# Side-chain swaps in an antibody Fv against a Cytophagales nucleotidyltransferase domain protein

The target was a polymerase beta nucleotidyltransferase domain-containing protein from Cytophagales, possibly a single domain of it: MTTQEQNTAIINYLMPYKPTKIGVFGSVARGENTNNSDLDLLINLGTPIDLFQFMEIWDDLEVLLNTKVDLVTENALKSSNQRVQKNINQDIVFIYEK

The starting binder was an antibody Fv: VH: QVQLQESGPGLVKPSETLSLTCTVSGFPVSNAIWHWVRQAPGKGLEWLGVIVKGGITYYNTPFTSRLTISVDTSKNQFSLKLSSVTAADTAVYYCARFELGALLHWGQGTLVTVSS VL: EIVLTQSPDFQSVTPKEKVTITCRASQSVYANLHWYQQKPDQSPKLLIKHATTLASGIPSRFSGSGSGTDFTLTINSLEAEDAATYYCQQVKSSPRTFGQGTKLEIK

Modelled complex:
Amino acid sequence: MTTQEQNTAIINYLMPYKPTKIGVFGSVARGENTNNSDLDLLINLGTPIDLFQFMEIWDDLEVLLNTKVDLVTENALKSSNQRVQKNINQDIVFIYEK
Amino acid sequence: QVQLQESGPGLVKPSETLSLTCTVSGFPVSNAIWHWVRQAPGKGLEWLGVIVKGGITYYNTPFTSRLTISVDTSKNQFSLKLSSVTAADTAVYYCARFELGALLHWGQGTLVTVSS
Amino acid sequence: EIVLTQSPDFQSVTPKEKVTITCRASQSVYANLHWYQQKPDQSPKLLIKHATTLASGIPSRFSGSGSGTDFTLTINSLEAEDAATYYCQQVKSSPRTFGQGTKLEIK
């Protein structure tokens, strides 16, 4: 699956949840990834979701992409310490913004 | 290809525990989200509950005190136990996998009759 | 808990006619609503996901519409094999409730 195909698949899968932001960060965003690297994703959705629905989205993304995904919401990022926020914000590349 | 097969006793006595197993083929049981759904004869579908990755469970409100869903990774199975059964628990029980937003893969279903 | 009310409960239908089935949610589920078909003695089969997206392998005569609280499943030219019971399911929140079902029979 090419990077373009991967990004298109993520965007299309998330569309029912009315995403406002979808970003890639970490080693993939820096071009430092290996075959075993996780895909680090940040999302912000326009529909409210509970923890159960969040875990279903996470599982679906791993199935869809056939790779391990680390899924972070924008709200979880805002609640993290400032070092984590700085590191993610330095690397993030948005594949979708509304 | 993912395949799901329910198994367990077809007859359970009132007040006892109904115990069912779903055997998963073609996919690791630990890597997905598993639902139980039932259907009383001539009635509609009733969602019972789900187990997600990491063993977290959510149960439909009427069942919270009686229902247990668990995973056995060594046998690649997940299971349902429903305690204190009555005739109202007579139903076809389905296991199902959540995939890409919906319950895409379903077992064949197994009838459980609660009777003396 | 979110209650789904389908209408009608039962409908006797003629082949080649257009059939509509409705599902109303007690509170907004946004687009988090699916439709399943169940033929006698069979497991449910996914027809429509997220209100409007046709599942793989499902004939194009099936379509879904709606968002929020009001949803419709449409069969544009009914075939005899479409005689079945149809269920909506919300996946917005736990518990993942189903509607009571709509049974279609051929006249």

The site spanned helices and loops of the target. Hydrophobic Phe52 and Met55, with polar Gln53, led into an acidic stretch of Glu56, Asp59, Asp60 and Glu62, followed by Val63. Another helical segment supplied Tyr13, Pro16 and Tyr17, and a loop supplied Thr47, Pro48 and Asp50.

Numbering runs sequentially along each chain, without an antibody scheme. Each variant was built on and compared with the template, meaning the best design so far. All structures and outcomes were computed, and none was confirmed by experiment.

## 1. Light-chain Ser94→Thr

Light-chain Ser94, in CDR-L3, rested against target Phe52. The variant's predicted affinity stayed about level with the template's, and the swap was not kept. Threonine met the same ring, suggesting that its extra methyl group added little.

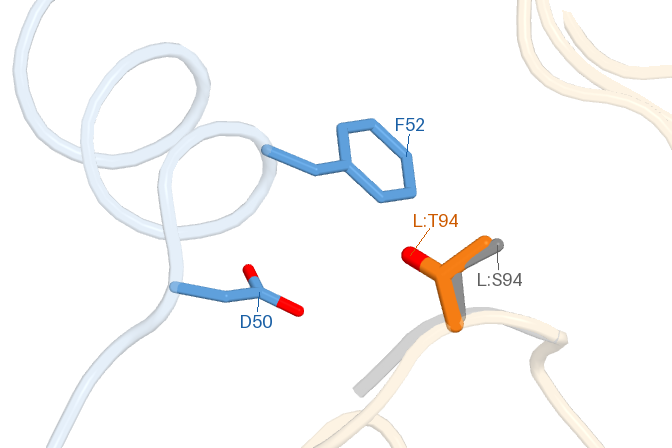
Light-chain Ser94→Thr beside target Asp50 and Phe52, with the old side chain gray, the new one orange and target residues blue. Here and below, any dashes link polar atoms that lie close in one sampled model; the discussion ignores those that don't recur across predictions.

## 2. Heavy-chain Ile33→Tyr/Leu100→Tyr

In the heavy chain, Ile33 of CDR-H1 lay against target Glu56 and Asp59. Leu100 of CDR-H3 touched target Asp60 and Leu64, with a backbone hydrogen bond to Asp60. For predicted binding, the pair was detrimental and was dropped. Neither tyrosine could be placed reliably, so contacts could not explain the loss.

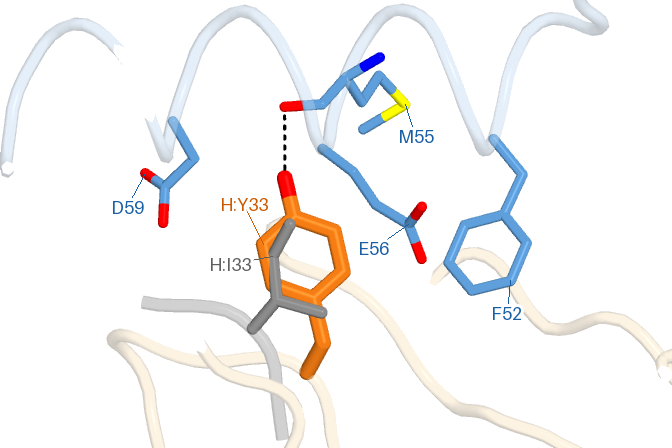
Heavy-chain Ile33→Tyr with target Phe52, Met55, Glu56 and Asp59.

## 3. Heavy-chain Tyr58→Asn/light-chain Val91→Thr

Heavy-chain Tyr58, in CDR-H2, leaned on target Phe52, while light-chain Val91, in CDR-L3, only grazed target Gln53. Modelled binding improved greatly, and this variant became the template.

Light-chain Thr91 formed a backbone hydrogen bond with target Gln53, and heavy-chain Asn58 still met target Phe52. Heavy-chain Ile56 shifted from target Met55 to Phe52, while light-chain Ser94 and heavy-chain Lys53 lost their packing against target Phe52 and Asp59, respectively. The new bond may have helped, but neither swap was tested alone.

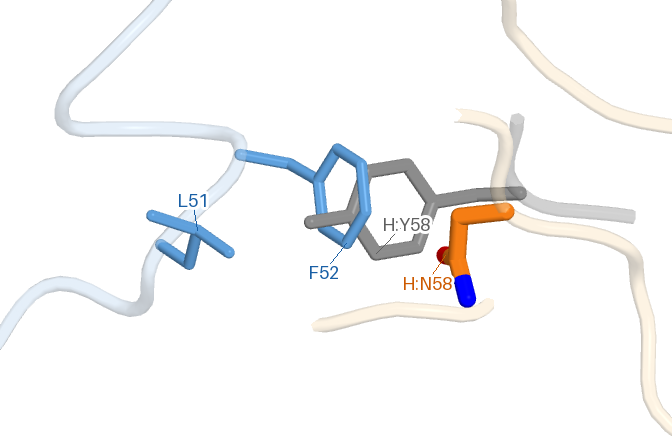
Heavy-chain Tyr58→Asn with target Leu51 and Phe52.

## 4. Heavy-chain Leu100→Asp/light-chain Ser94→Arg

Heavy-chain Leu100 held target Asp60 through packing and a backbone hydrogen bond; light-chain Ser94 now only brushed target Asp50 and Phe52. Following these swaps, the binder was expected to bind far less tightly, and the template stood. No dependable bound arrangement emerged. Repulsion between the new aspartate and target Asp60 was plausible, though the arginine could also have contributed.

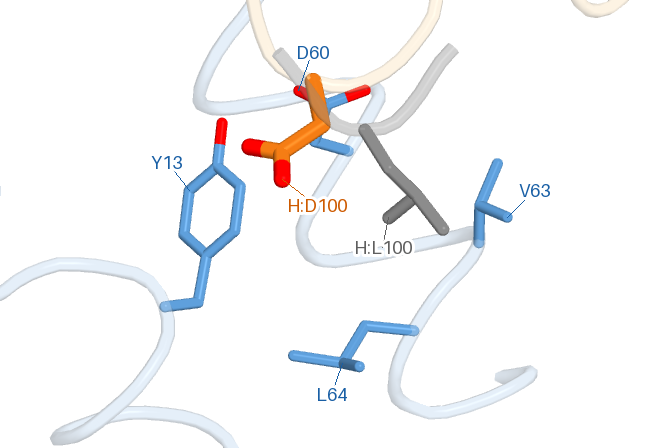
Heavy-chain Leu100→Asp, overlaid on the template's pose, with target Tyr13, Asp60, Val63 and Leu64.

## 5. Light-chain Tyr30→His

Light-chain Tyr30, in CDR-L1, covered target Thr47 and Pro48. Relative to the template, the swap greatly weakened the predicted association and was discarded. Histidine's position was uncertain. Aromatic rings often pack well against proline, and the smaller, more polar ring may have covered this loop poorly.

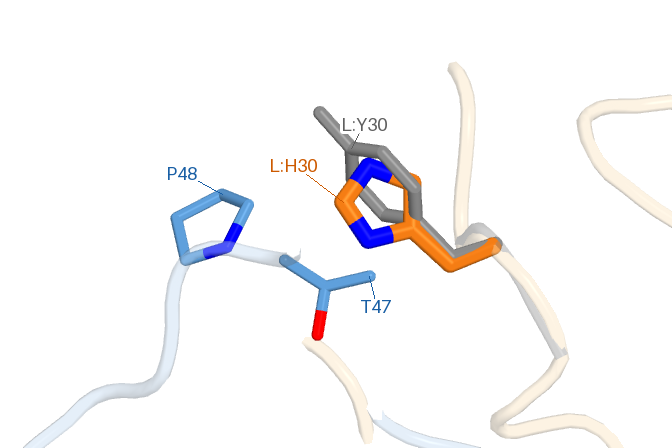
Light-chain Tyr30→His, overlaid on the template's pose, with target Thr47 and Pro48.

## 6. Heavy-chain Leu100→Glu

Heavy-chain Leu100, which lay against target Asp60, was now changed alone. Predicted affinity sank below the template's, so leucine stayed. Glutamate preserved the backbone hydrogen bond to Asp60 but lost the packing, and probably brought like charges unfavorably close.

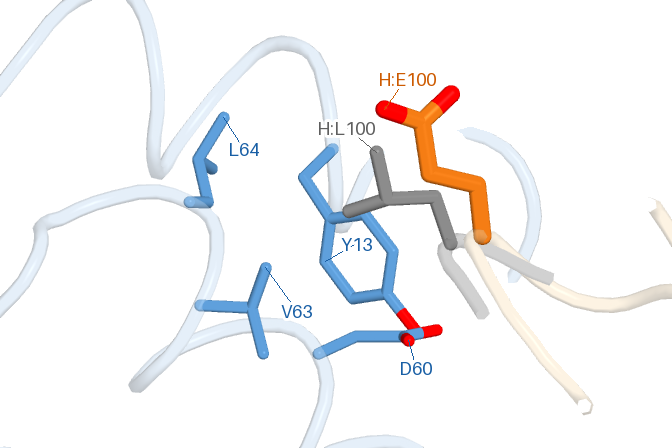
Heavy-chain Leu100→Glu with target Tyr13, Asp60, Val63 and Leu64.

## 7. Heavy-chain Leu100→Phe/light-chain Ser94→Thr

Heavy-chain Leu100 engaged target Asp60, and light-chain Ser94 skimmed target Asp50 and Phe52. For computed binding, the pair was roughly neutral and was not adopted.

Phenylalanine kept the Asp60 contacts and reached target Tyr13, Val63 and Leu64. Threonine met target Phe52 and made a backbone hydrogen bond with Asp50, while heavy-chain Lys53 regained packing against target Asp59. These added contacts brought no clear predicted gain.

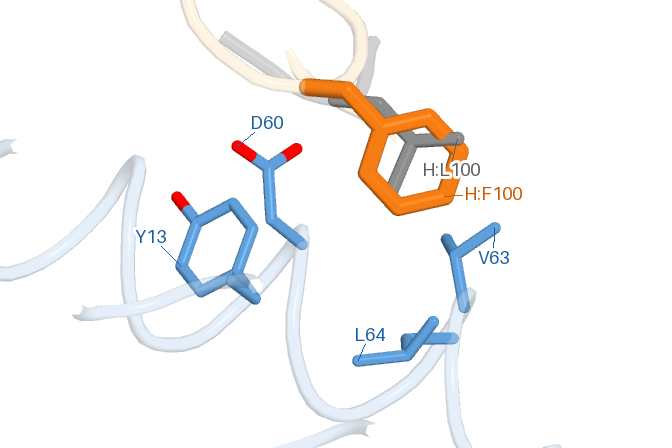
Heavy-chain Leu100→Phe with target Tyr13, Asp60, Val63 and Leu64.

## 8. Heavy-chain Leu100→Phe/light-chain Thr91→Ile

Heavy-chain Leu100 and light-chain Thr91 made backbone hydrogen bonds with target Asp60 and Gln53, respectively. Modelled binding worsened sharply, and the template was retained. The variant could not be positioned reliably. Since phenylalanine had been tolerated in variant 7, suspicion fell on isoleucine, perhaps too bulky beside Gln53.

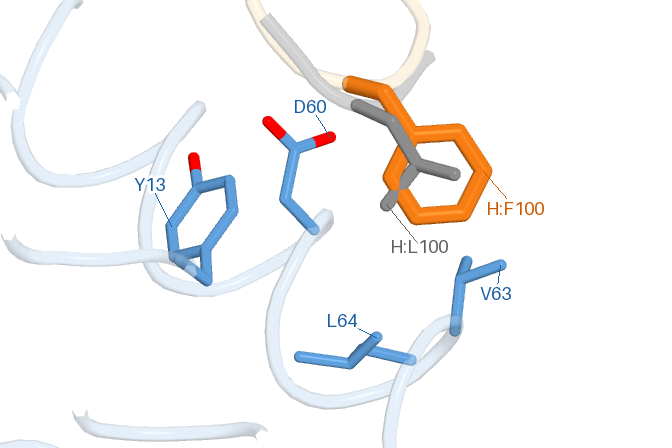
Heavy-chain Leu100→Phe beside target Tyr13, Asp60, Val63 and Leu64.

## 9. Heavy-chain Glu99→Leu/Gly101→Tyr

In CDR-H3, heavy-chain Glu99 touched target Val63, and heavy-chain Gly101 offered only a backbone hydrogen bond to target Asp60. Following these swaps, the binder was predicted to bind far more tightly and became the template.

Both contacts survived. Tyrosine also nestled against target Tyr13, Pro16 and Tyr17 and hydrogen-bonded to the Tyr13 backbone. Heavy-chain Ile33 and Leu100 picked up target Met55 and Tyr13, respectively, while light-chain His50 lost a hydrogen bond to target Tyr17. The ring probably filled space that glycine had left empty, and leucine removed a negative charge near an acidic surface. Either or both could have mattered.

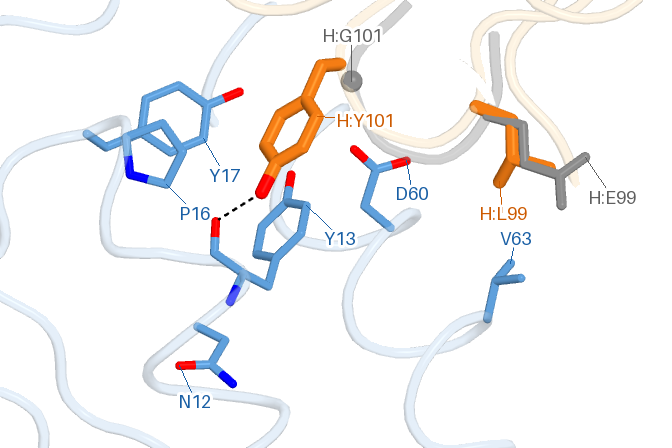
Heavy-chain Glu99→Leu/Gly101→Tyr with target Tyr13, Pro16, Tyr17, Asp60 and Val63.

## 10. Heavy-chain Phe98→Met

Heavy-chain Phe98, in CDR-H3, pressed against target Glu56. Relative to the template, methionine greatly weakened the computed association and was rejected. With no trustworthy structure, the cause remained uncertain, but a flexible chain may have been a poor substitute for a rigid ring.

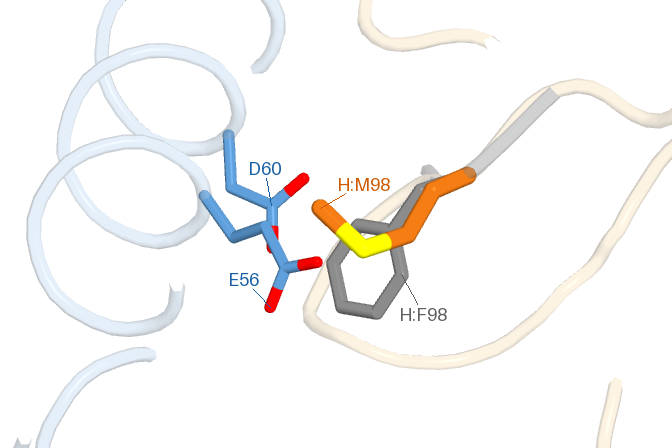
Heavy-chain Phe98→Met, overlaid on the template's pose, with target Glu56 and Asp60.

## 11. Heavy-chain Asn58→Met/light-chain His50→Tyr

Heavy-chain Asn58 touched target Phe52, and light-chain His50, in CDR-L2, touched target Pro16 and Tyr17. Predicted affinity stayed about level, leaving the template unchanged. Methionine still met Phe52, while tyrosine kept only Pro16. Both positions appeared tolerant, although opposing effects could have cancelled.

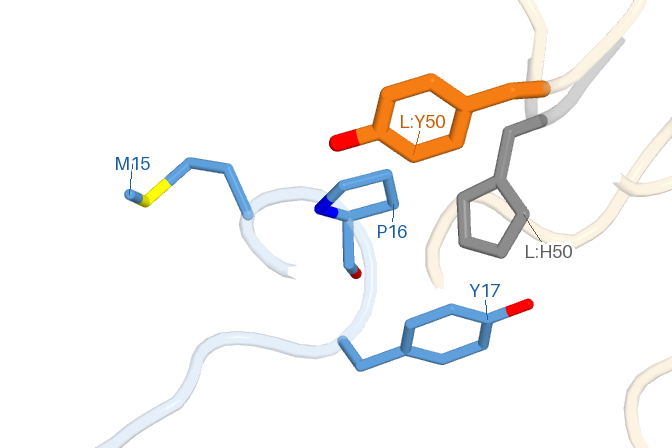
Light-chain His50→Tyr with target Met15, Pro16 and Tyr17.

## 12. Heavy-chain His35→Arg/light-chain Lys92→Asn

Heavy-chain His35, in CDR-H1, scarcely reached target Glu56; light-chain Lys92, in CDR-L3, grazed target Pro48 and Gln53. For predicted binding, the pair was severely detrimental and was dropped. The new side chains had no reliable placement, and the faint original contacts did not explain so large a loss.

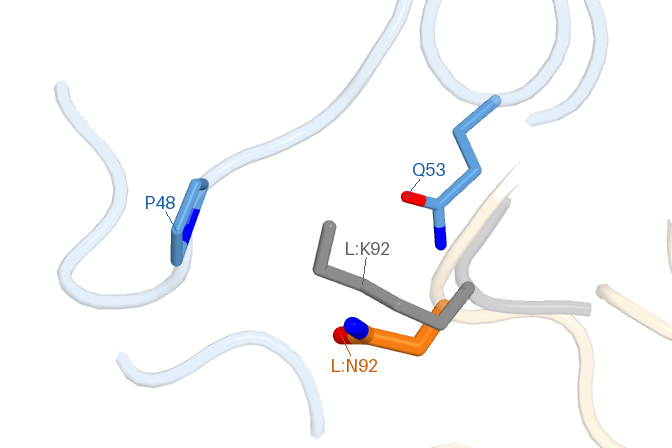
Light-chain Lys92→Asn, overlaid on the template's pose, with target Pro48 and Gln53.

## 13. Heavy-chain His35→Tyr/Thr57→Leu

Heavy-chain His35 lightly touched target Glu56, and heavy-chain Thr57, in CDR-H2, brushed target Phe52. Modelled binding worsened, so neither swap was kept. Tyrosine hydrogen-bonded to Glu56 and leucine remained peripheral, but heavy-chain Ile33 lost target Met55. Both variants that enlarged heavy-chain position 35 fared poorly, suggesting limited room, though neither isolated it.

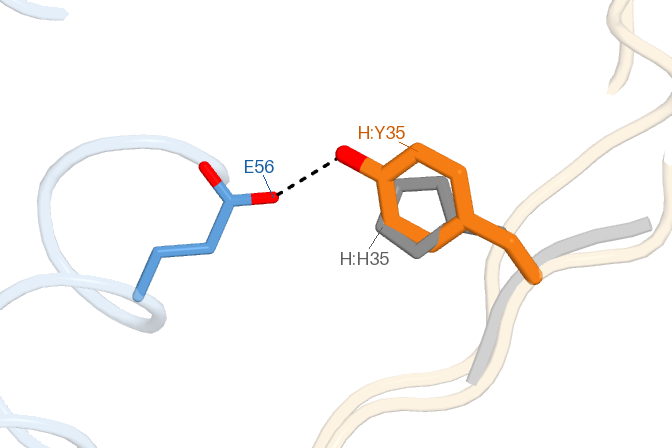
Heavy-chain His35→Tyr with target Glu56.

## 14. Heavy-chain Thr57→Phe

Heavy-chain Thr57 lay just within reach of target Phe52. Following the swap, the binder was expected to bind about as tightly as the template, which stayed. Phenylalanine likewise only grazed Phe52. Heavy-chain Ile33 again lost target Met55, so that loss alone probably did not explain variant 13.

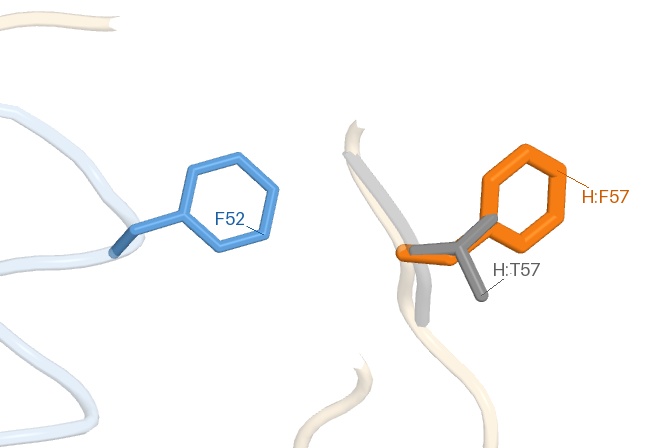
Heavy-chain Thr57→Phe with target Phe52.

## 15. Heavy-chain Leu99→Ile/Tyr101→Ser

Heavy-chain Leu99 met target Val63, while heavy-chain Tyr101 engaged target Tyr13, Pro16, Tyr17 and Asp60. Relative to the template, the pair greatly weakened the predicted association and was discarded.

Isoleucine still touched Val63, but serine kept only the backbone bond to Asp60. The neighboring contact changes from variant 9 also reversed. This pointed to the tyrosine side chain as the likelier contributor there, without excluding a role for leucine.

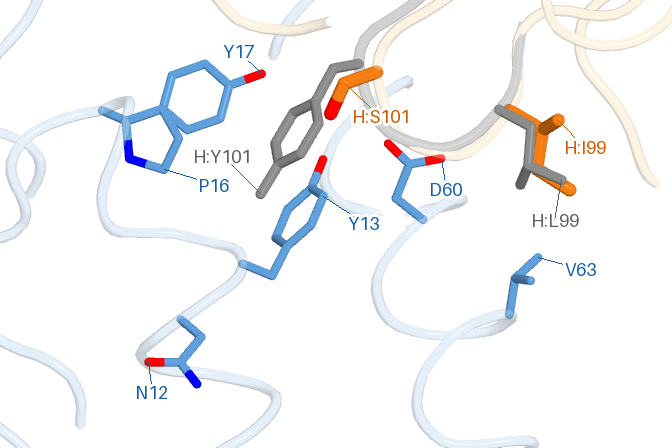
Heavy-chain Leu99→Ile/Tyr101→Ser with target Tyr13, Pro16, Tyr17, Asp60 and Val63.

## 16. Heavy-chain Val50→Met/Phe98→Thr

Heavy-chain Val50, in CDR-H2, contacted target Phe52, and heavy-chain Phe98 contacted target Glu56. Predicted affinity sank far below that of the template, which was retained. Both contacts persisted, and threonine even added a hydrogen bond to Glu56, so contacts alone gave no explanation. Together with variant 10, the result suggested that the ring itself mattered.

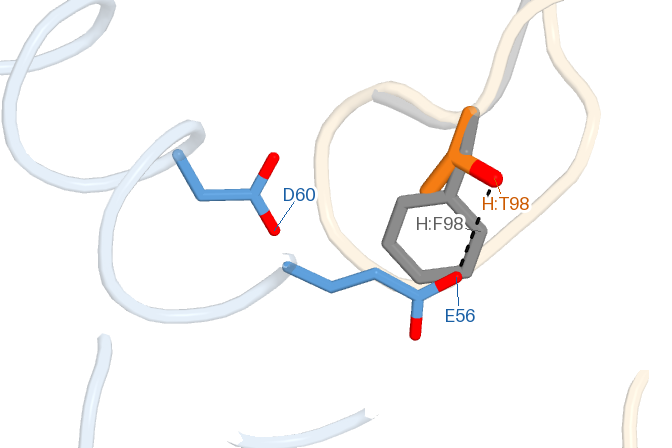
Heavy-chain Phe98→Thr with target Glu56 and Asp60.

## 17. Heavy-chain Val52→Tyr

Heavy-chain Val52, in CDR-H2, sat against target Phe52 and Met55. For predicted binding, the swap was beneficial, and the variant became the template.

Tyrosine kept both contacts and added packing and a hydrogen bond with target Glu56. Heavy-chain Ile56 moved from target Phe52 back to Met55, while heavy-chain Ile33 and Val50 lost target Met55 and Phe52, respectively. A ring tipped with a hydroxyl probably suited this boundary between hydrophobic and acidic surfaces.

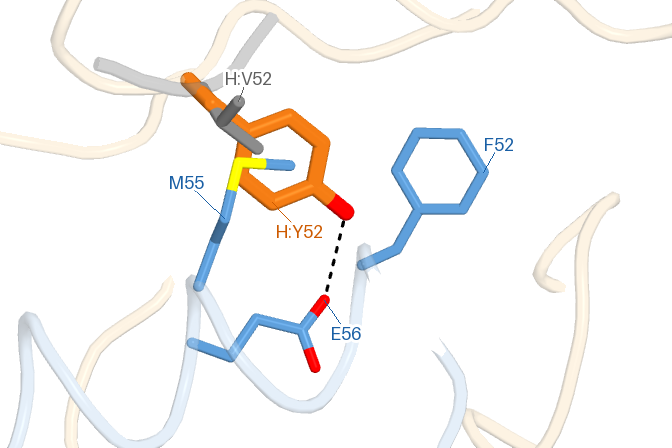
Heavy-chain Val52→Tyr with target Phe52, Met55 and Glu56.

## 18. Heavy-chain Leu100→Ile

Heavy-chain Leu100 lay against target Tyr13 and Asp60, with its backbone bond to the latter. Modelled binding held about steady, and leucine stayed. Isoleucine reproduced every contact, as seemed reasonable for a side chain of similar size and hydrophobicity.

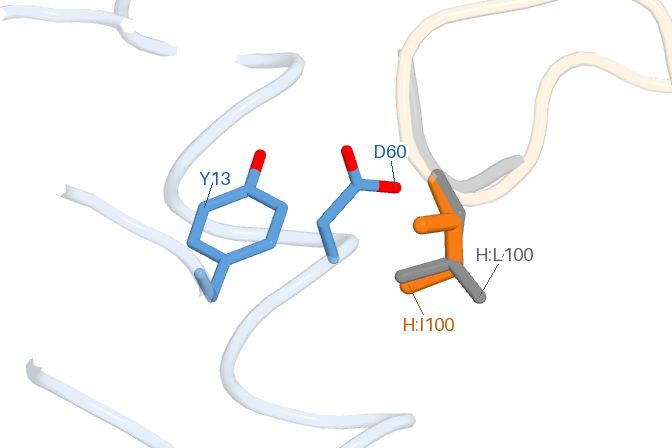
Heavy-chain Leu100→Ile with target Tyr13 and Asp60.

## What the target wanted from a binder

The best design overall was variant 17: VH: QVQLQESGPGLVKPSETLSLTCTVSGFPVSNAIWHWVRQAPGKGLEWLGVIYKGGITNYNTPFTSRLTISVDTSKNQFSLKLSSVTAADTAVYYCARFLLYALLHWGQGTLVTVSS VL: EIVLTQSPDFQSVTPKEKVTITCRASQSVYANLHWYQQKPDQSPKLLIKHATTLASGIPSRFSGSGSGTDFTLTINSLEAEDAATYYCQQTKSSPRTFGQGTKLEIK

It carried heavy-chain Val52→Tyr/Tyr58→Asn/Glu99→Leu/Gly101→Tyr and light-chain Val91→Thr. Its interface was confidently modelled, and its predicted binding far exceeded the starting design's.

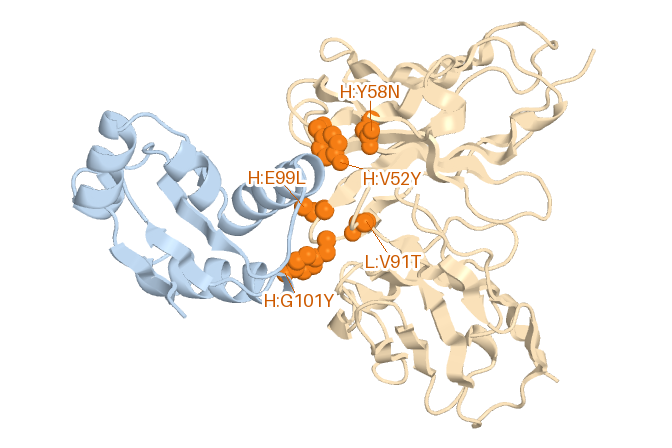
The whole final complex, with the target pale blue, the binder pale orange and side chains changed from the start as orange spheres.

The predictions favored aromatic side chains at four positions: heavy-chain Tyr101 against target Tyr13, Pro16 and Tyr17; heavy-chain Tyr52 across target Phe52, Met55 and Glu56; heavy-chain Phe98 against target Glu56; and light-chain Tyr30 over target Thr47 and Pro48. They also favored hydrophobic residues at heavy-chain positions 99 and 100, and small, polar light-chain Thr91 beside target Gln53, introduced together with heavy-chain Asn58.

The favored design retained salt bridges from heavy-chain Lys53 to target Asp59 and Glu62 and from light-chain Arg96 to target Glu56, plus a hydrogen bond from light-chain Asn32 to target Gln53. None of these three residues was varied.

The predictions argued against acidic residues at heavy-chain position 100 and against replacing heavy-chain Phe98 or light-chain Tyr30. With less certainty, because the swaps came in pairs, they disfavored shrinking heavy-chain Tyr101 and adding bulk at heavy-chain positions 33 and 35 or light-chain position 91.